# Side-chain swaps in a minibinder against a lactococcin 972 family bacteriocin

The target was a lactococcin 972 family bacteriocin from Corynebacterium.

Target sequence: MRGLPCTKNESVGGGDWSYGWRLINGPTKECFSNYMHRSKSHTATASMGGDSRSATARSGNWANASVRAGYGSGTCFTYWSTQ

Starting binder sequence: SSQSGASSSPEPKPKPGELQMVVVKQDDQYHALVYYAKKKDGKTEYRKAKYEIFDSKEDAEKYVRKKAKEVKKKGDPDVKKVNPEIYYRDADDQ

Backbone model:
Amino acid sequence: MRGLPCTKNESVGGGDWSYGWRLINGPTKECFSNYMHRSKSHTATASMGGDSRSATARSGNWANASVRAGYGSGTCFTYWSTQ
Amino acid sequence: SSQSGASSSPEPKPKPGELQMVVVKQDDQYHALVYYAKKKDGKTEYRKAKYEIFDSKEDAEKYVRKKAKEVKKKGDPDVKKVNPEIYYRDADDQ
Repeated sequence: MRGLPCTKNESVGGGDWSYGWRLINGPTKECFSNYMHRSKSHTATASMGGDSRSATARSGNWANASVRAGYGSGTCFTYWSTQ
Repeated sequence: SSQSGASSSPEPKPKPGELQMVVVKQDDQYHALVYYAKKKDGKTEYRKAKYEIFDSKEDAEKYVRKKAKEVKKKGDPDVKKVNPEIYYRDADDQ
């Protein structure tokens, strides 16, 4: 059984949500939240290690938000919302 | 009407002096990480001890176990114990 939560892709709130974390060069951890809604303005937010970033987009465009820190920096929190 | 949602991806949080072994699967490779926590100015900081990428899970597991023993054996004053379990993560699961 795998106990490793990581990047997910879900249909939520009528939109598409791709979120989670990844390692990038020099083992930096990236916490990311990407959300797209075809008919509403929407926001994606990523928060980790005391830092937070948000992106807001009009319908039909991806809102992409990310935060980077060294590995072991803590829990990646991700959010989506519509207006 | 507006809607919203949230998610979190919990991580091991070693205490100061604890060393943690992690294997992360990403892009069909296995990132082998060994890191530890220390207290500095009243805050917990995390430091990379070792990092390497492998094509197989078994090799990554061998690496972190070997490196954790080496770090402990060297007697680094910031490392008091090694957590015995490897924490596994899969960043490719999208």

None of these binders was made or tested, so every structure and binding effect described here is a prediction.

## Design 1: Q3K/Y35I/R89Q

In the starting binder, the first baseline, Q3 lay against target W80 and paired its backbone with target T82. Binder Y35 touched target Y71, while R89 reached target L4, P5 and W21.

The predicted verdict on binding was favorable, and this design became the baseline. K3 and I35 kept their predecessors' contacts. Q89 stayed on target W21 and hydrogen-bonded to target Y71. A shorter, neutral amide may suit these aromatics, though the swaps cannot be credited separately.

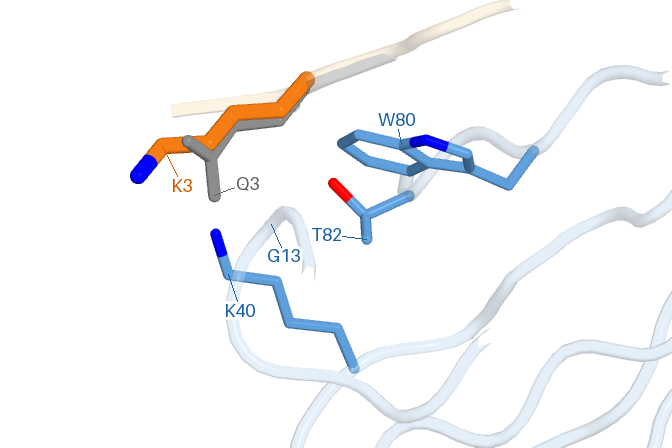
Q3K near target K40, W80 and T82, with the old side chain gray, the new one orange and target residues blue. Dashes in these pictures mark polar contacts in a single prediction; a bond that most other predictions lack is treated as absent in the text.

## Design 2: P10S/Y46R/D90L/A91P

Binder P10 and D90 only grazed target T75 and C6, respectively. Y46 rested on target G72, and A91 touched target C6 and W21, with a backbone hydrogen bond to C6.

Against the baseline, predicted binding came out worse. R46 and L90 found no lasting partner, and P91 touched only target P5. Losing the ring over target G72 may have mattered, since glycine leaves backbone exposed for a flat side chain to cover.

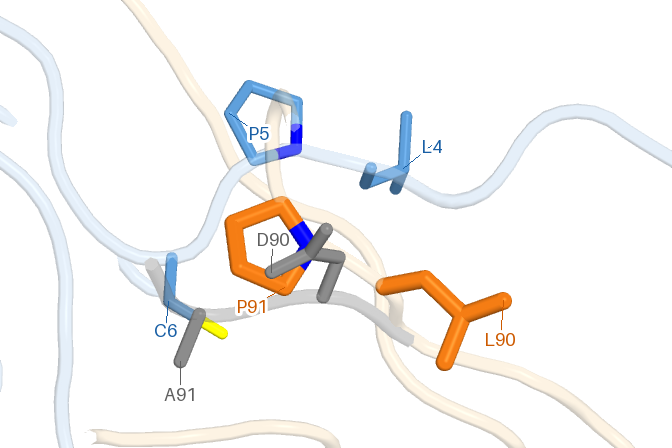
A91P and D90L near target L4, P5 and C6, with the old binder overlaid on the new pose.

## Design 3: K3E/Q26M/D27A/Y87I

Binder K3 lay on target W80, and Q26 hydrogen-bonded to the backbone of target L23. D27 brushed target P5, while Y87 had no regular partner.

With these swaps, the modelled binder appeared to hold the target far less tightly. E3 kept the old contacts, but M26 lost the hydrogen bond, which methionine's side chain cannot donate. That was one plausible cost, and binder E11 also lost a bond to target S73.

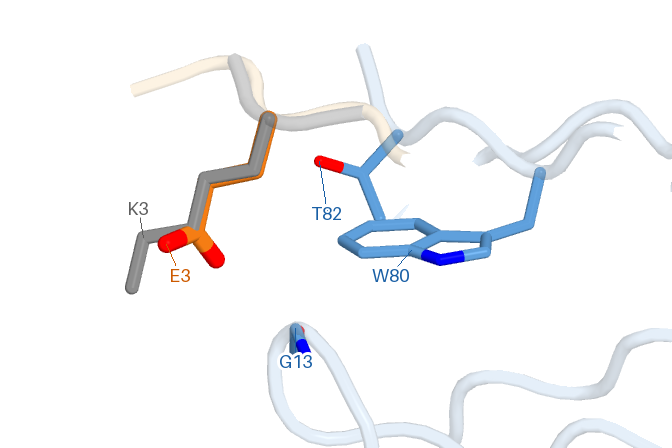
K3E near target G13, W80 and T82.

## Design 4: P10L/E11D/L33K

Binder P10 skimmed target T75, and L33 sat against target P27 and Y71. E11 formed a salt bridge with target K29 and hydrogen-bonded to the backbone of target G72, S73 and G74.

The computed effect on binding was strongly unfavorable, and no reliable complex emerged. Aspartate keeps glutamate's charge but is one carbon shorter, which could strain that network. K33 also put a charge where a hydrophobic contact had been.

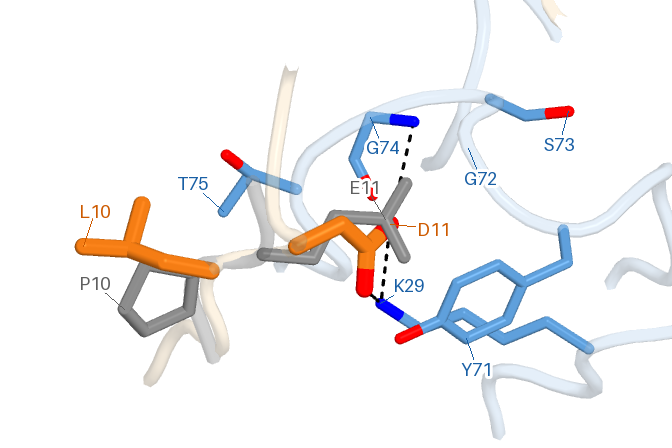
E11D and P10L with target K29 and Y71 through T75.

## Design 5: K3S/G5L/Q89L

Binder K3 and G5 paired through their backbones with target T82 and W80, respectively. Q89 touched target W21 and Y71.

With these changes, affinity was expected to stay about level, and the baseline stood. The pose shifted: S3 and L5 leaned on target W80 without the old backbone bonds, and L89 met target L4, C6 and W21. New contacts, including a salt bridge from binder D27 to target R22, may have offset the losses.

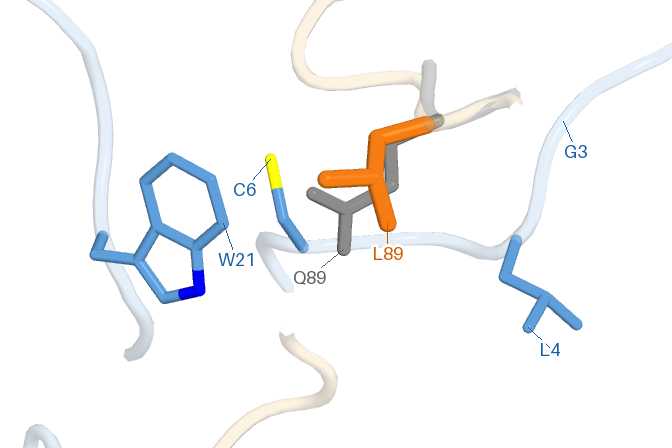
Q89L near target L4, C6 and W21, with the old binder overlaid on the new pose.

## Design 6: S4D/E11K/D92S

Binder S4 touched target S81, E11 bridged to target K29, and D92 lay at the fringe of target P5 and C6.

These swaps were predicted to make the binder far less potent, with no trustworthy pose. Charge reversal was the likeliest cause, because K11 would face another lysine and could not accept hydrogen bonds from the target's backbone.

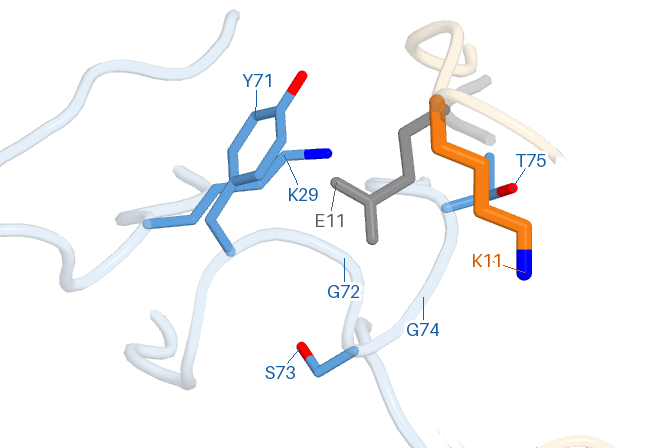
E11K with target K29 and Y71 through T75.

## Design 7: G5L/S8T/K48F

Binder G5 paired with target W80, S8 touched target F77, and K48 rested on target P27.

Here the computed verdict was unfavorable. F48 stayed on target P27, but L5 now met target F77 and Y79, T8 bonded to target C76, and binder K3 lost its bonds to target T82. The binder's first strand seemed to have slipped. Both G5L designs lost the pairing with target W80, suggesting that glycine helps preserve this alignment.

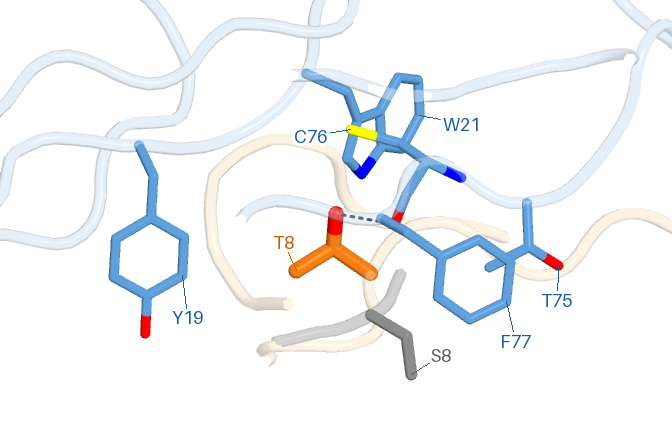
S8T near target T75, C76 and F77.

## Design 8: K48P/A91P/D92S

Binder K48 touched target P27. A91 contacted target C6 and W21, bonding to the C6 backbone, while D92 was peripheral.

Predicted binding was better than the baseline's, and all three swaps were carried forward. P48 left target P27, and S92 only grazed target C6. P91 lost the backbone bond but kept both packing partners, unlike in design 2. Proline may have stiffened the loop usefully, but the contacts did not explain the gain.

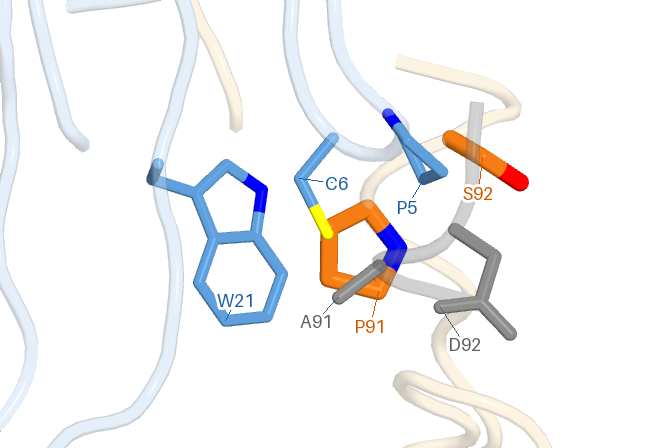
A91P and D92S near target P5, C6 and W21.

## Design 9: K3E/S7G/S9V

Binder K3 lay on target W80. S7 nestled against target W17 and Y19 while pairing with target T78, and S9 paired with target C76.

So altered, the binder appeared to bind much more weakly in the model. Backbone pairing survived, and V9 reached target W21, but G7 lost the aromatic contacts. Glycine probably left a gap and loosened the strand. K3E had now featured in two steep declines without changing its contacts, so its charge was also suspect.

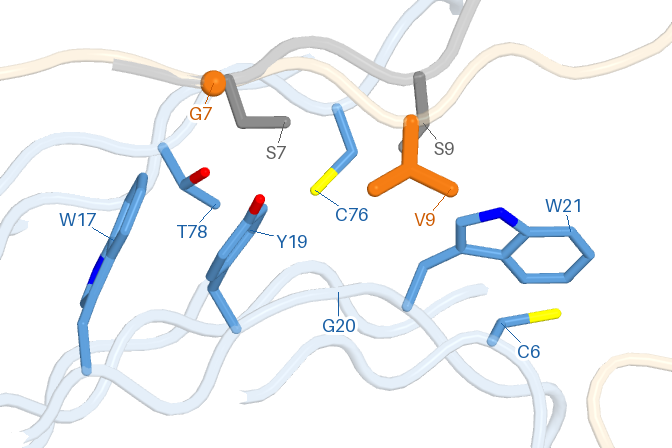
S7G and S9V near target W17, Y19, W21, C76 and T78.

## Design 10: V24T/D93V/Q94R

Binder V24 sat against target W21 and L23. D93 brushed target K8, to which Q94 made a hydrogen bond through its backbone.

The predicted effect was highly unfavorable. T24 kept both partners but brought a hydroxyl into a hydrophobic patch, where shedding water is costly. R94 lost its contact, and the tail's more positive charge may have sat poorly beside target K8.

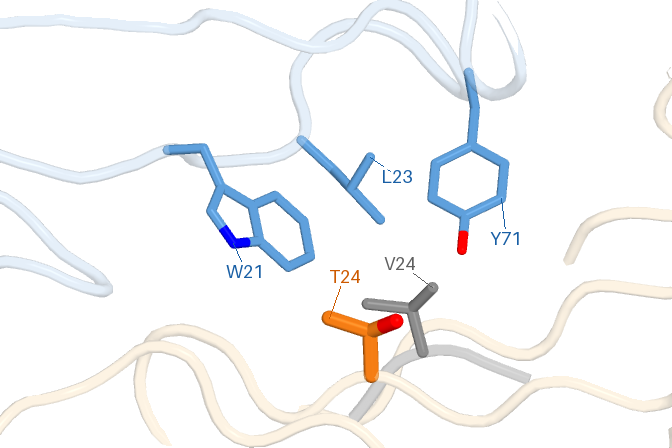
V24T near target W21, L23 and Y71.

## Design 11: G5D/E11T/Q26Y

Binder G5 paired with target W80, and E11 linked target K29 to the G72–G74 loop. Q26 touched target C6, R22 and L23.

Given these swaps, affinity was expected to fall sharply, and no dependable pose was found. Threonine has neither glutamate's charge nor its reach, although the new charge at 5 or the bulk at 26 could also have been responsible.

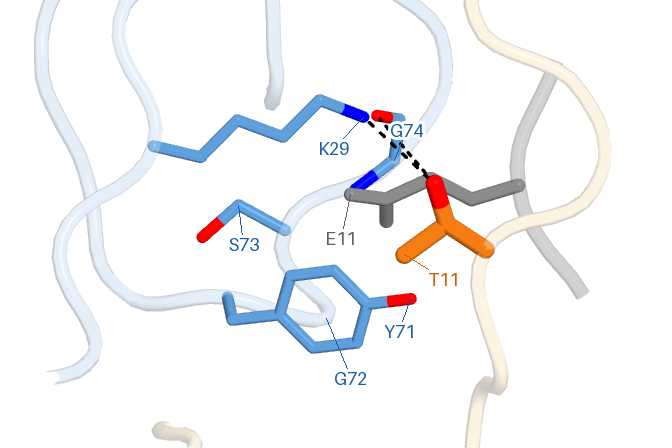
E11T with target K29 and Y71 through G74.

## Design 12: K3P/Y51K/Q94I

Binder K3 contacted target W80 and T82. Y51 covered target G26 and P27, with a hydrogen bond to G26, and Q94 bonded to target K8.

These swaps left the binder about equally potent in the prediction, and were not kept. P3 retained the packing on target W80 and the pairing with T82. K51 lost contact, and I94 merely skimmed target K8. The original side chains at these positions therefore seemed dispensable.

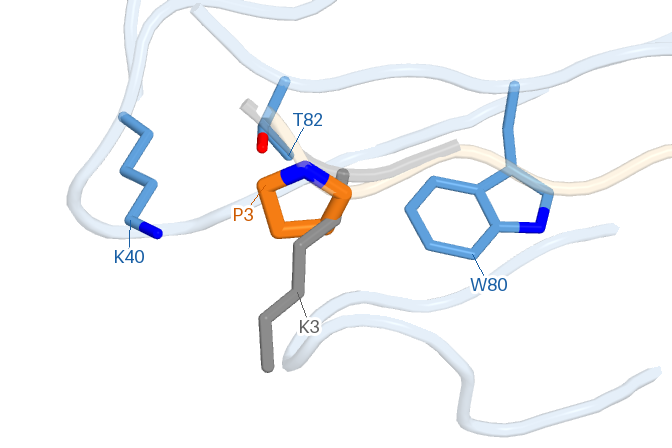
K3P near target K40, W80 and T82.

## Design 13: E11D/I35L/Q89M

Binder E11 engaged target K29 and the Y71–G74 stretch. I35 and Q89 both touched target Y71, and Q89 also met target W21.

The modelled verdict was strongly unfavorable. D11 kept only the salt bridge, suggesting that charge alone was insufficient. L35 stayed on target Y71, but M89 lost that residue and its hydrogen bond.

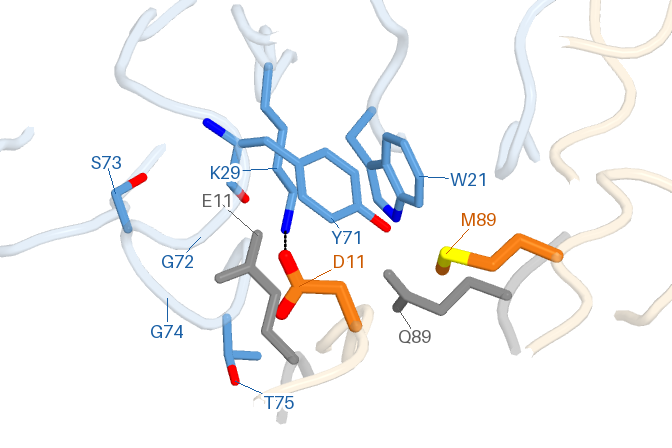
E11D and Q89M near target W21, K29 and Y71 through T75.

## Design 14: E11D/L33E/Y51W/P91E

Binder E11 held target K29 and the G72–G74 backbone, while L33 touched target Y71. Y51 lay over target G26 and P27, and P91 against target C6 and W21.

Relative to the baseline, computed binding was far worse. D11 kept the salt bridge but lost the bonds to target S73 and G74. E33 scarcely reached target Y71, and E91 left target W21, probably because carboxylates suit aromatic faces poorly. W51 added contact with target L23, without rescuing the design.

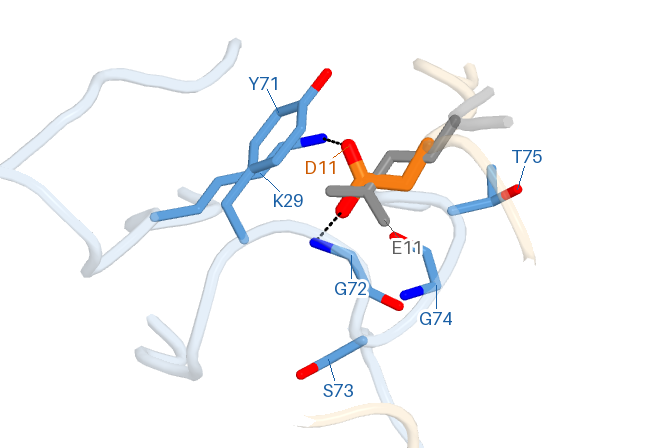
E11D with target K29 and Y71 through T75.

## Design 15: E11D/H31Q/Y46W/Q89Y

Binder E11 again spanned target K29 and the nearby loop. H31 touched target L23, Y46 covered target G72, and Q89 hydrogen-bonded to target Y71.

The predicted binder appeared to grip far less tightly. D11 kept the salt bridge and loop bonds this time, Q31 stayed on target L23, and W46 extended to target S73. Y89 traded target Y71 for C6. The contacts gave no clear explanation, though every E11D design had fared badly, perhaps because the shorter side chain reached its partners only under strain.

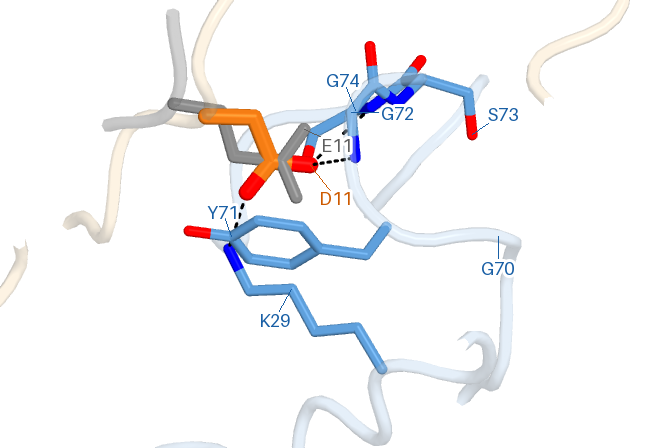
E11D with target K29 and G70 through G74.

## Design 16: S9L/Q26D/Q94D

Binder S9 paired with target C76, Q26 hydrogen-bonded to the target L23 backbone, and Q94 bonded to target K8.

The expected effect on binding was severely unfavorable, with no credible complex. Leucine may have crowded the strand pairing, and aspartate's charged side chain could not donate the hydrogen bond at 26.

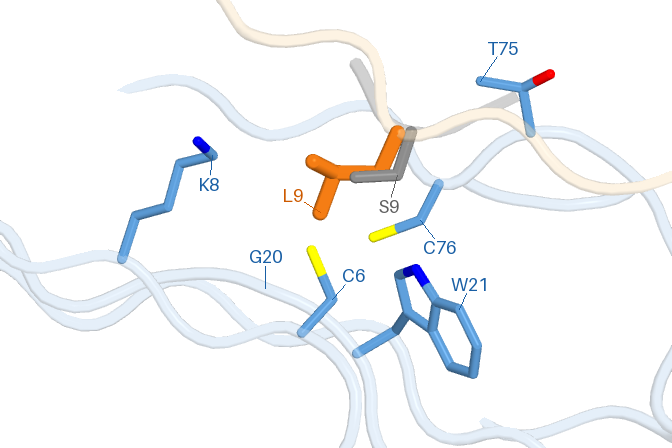
S9L near target C6, W21 and C76.

## Design 17: S8N/V22K/P48W

Binder S8 touched target F77 and V22 touched target Y71, while P48 had no consistent partner.

With this set, affinity was predicted to drop steeply. Yet N8 added target T75, W48 reached target P27, and K22 hydrogen-bonded to target Y71, while binder Q89 lost its own bond there. A charge replacing valine, or excess bulk at 48, may have outweighed the extra contacts.

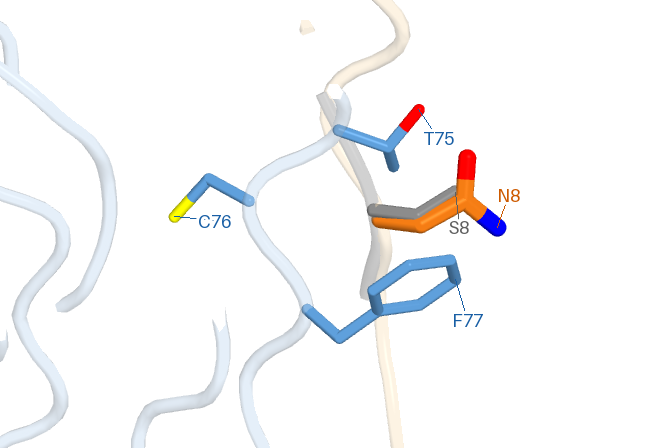
S8N near target T75, C76 and F77.

## Design 18: A6K/S8A/K39E/P48V

Binder A6 touched target Y79, and S8 touched target F77. Neither K39 nor P48 had a steady partner.

These swaps were predicted to make the binder more potent, and they were kept. K6 lay across target F77 and Y79, plausibly using its long carbon chain against the rings. A8 stayed on target F77, V48 met target P27 and Y71, and E39 stayed off the interface. Better coverage of these hydrophobic surfaces probably helped, although no swap was isolated.

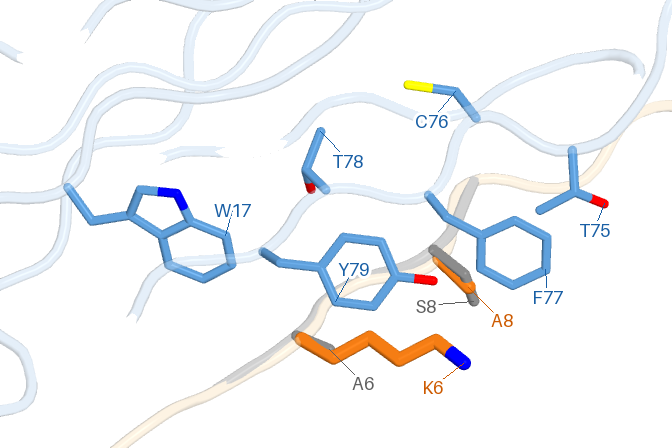
A6K and S8A near target F77 and Y79.

## The resulting binder

Design 18, which built on designs 1 and 8, was the best overall. Its predicted binding was far better than the starting binder's, and its interface was modelled with confidence.

Final sequence: SSKSGKSASPEPKPKPGELQMVVVKQDDQYHALVIYAKEKDGKTEYRVAKYEIFDSKEDAEKYVRKKAKEVKKKGDPDVKKVNPEIYYQDPSDQ

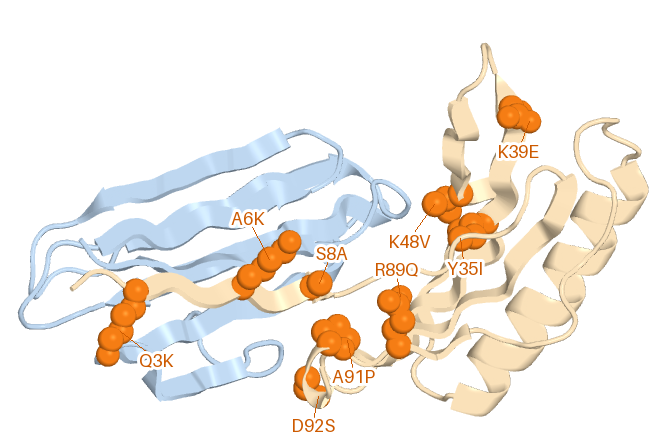
The final complex, with the target pale blue, the binder pale orange and side chains that differ from the start as orange spheres.

## What this target wants from a binder

The predictions favored a binder strand whose positions 3, 5, 7 and 9 paired with target T82, W80, T78 and C76. Glycine at 5 and serine at 7 and 9 suited this arrangement, while lysine at 6 and alanine at 8 covered target F77 and Y79. The clearest preference was for glutamate at binder position 11, reaching both target K29 and the G72–G74 backbone. Every design that replaced it was predicted to bind far worse, even with aspartate.

Around target W21, L23, P27 and Y71, the models favored modest hydrophobic side chains: binder V24, L33, I35, V48 and P91. They also favored keeping binder Y46 over target G72, and the amides Q26 and Q89 for hydrogen bonds to target L23 and Y71. Binder positions 3, 51 and 94 tolerated some change.

The predictions argued against glutamate at binder position 3, larger side chains at 9, polar or charged ones at 22, 24 and 33, and large aromatics at 48. Because swaps always came in groups, each of these preferences remains an inference.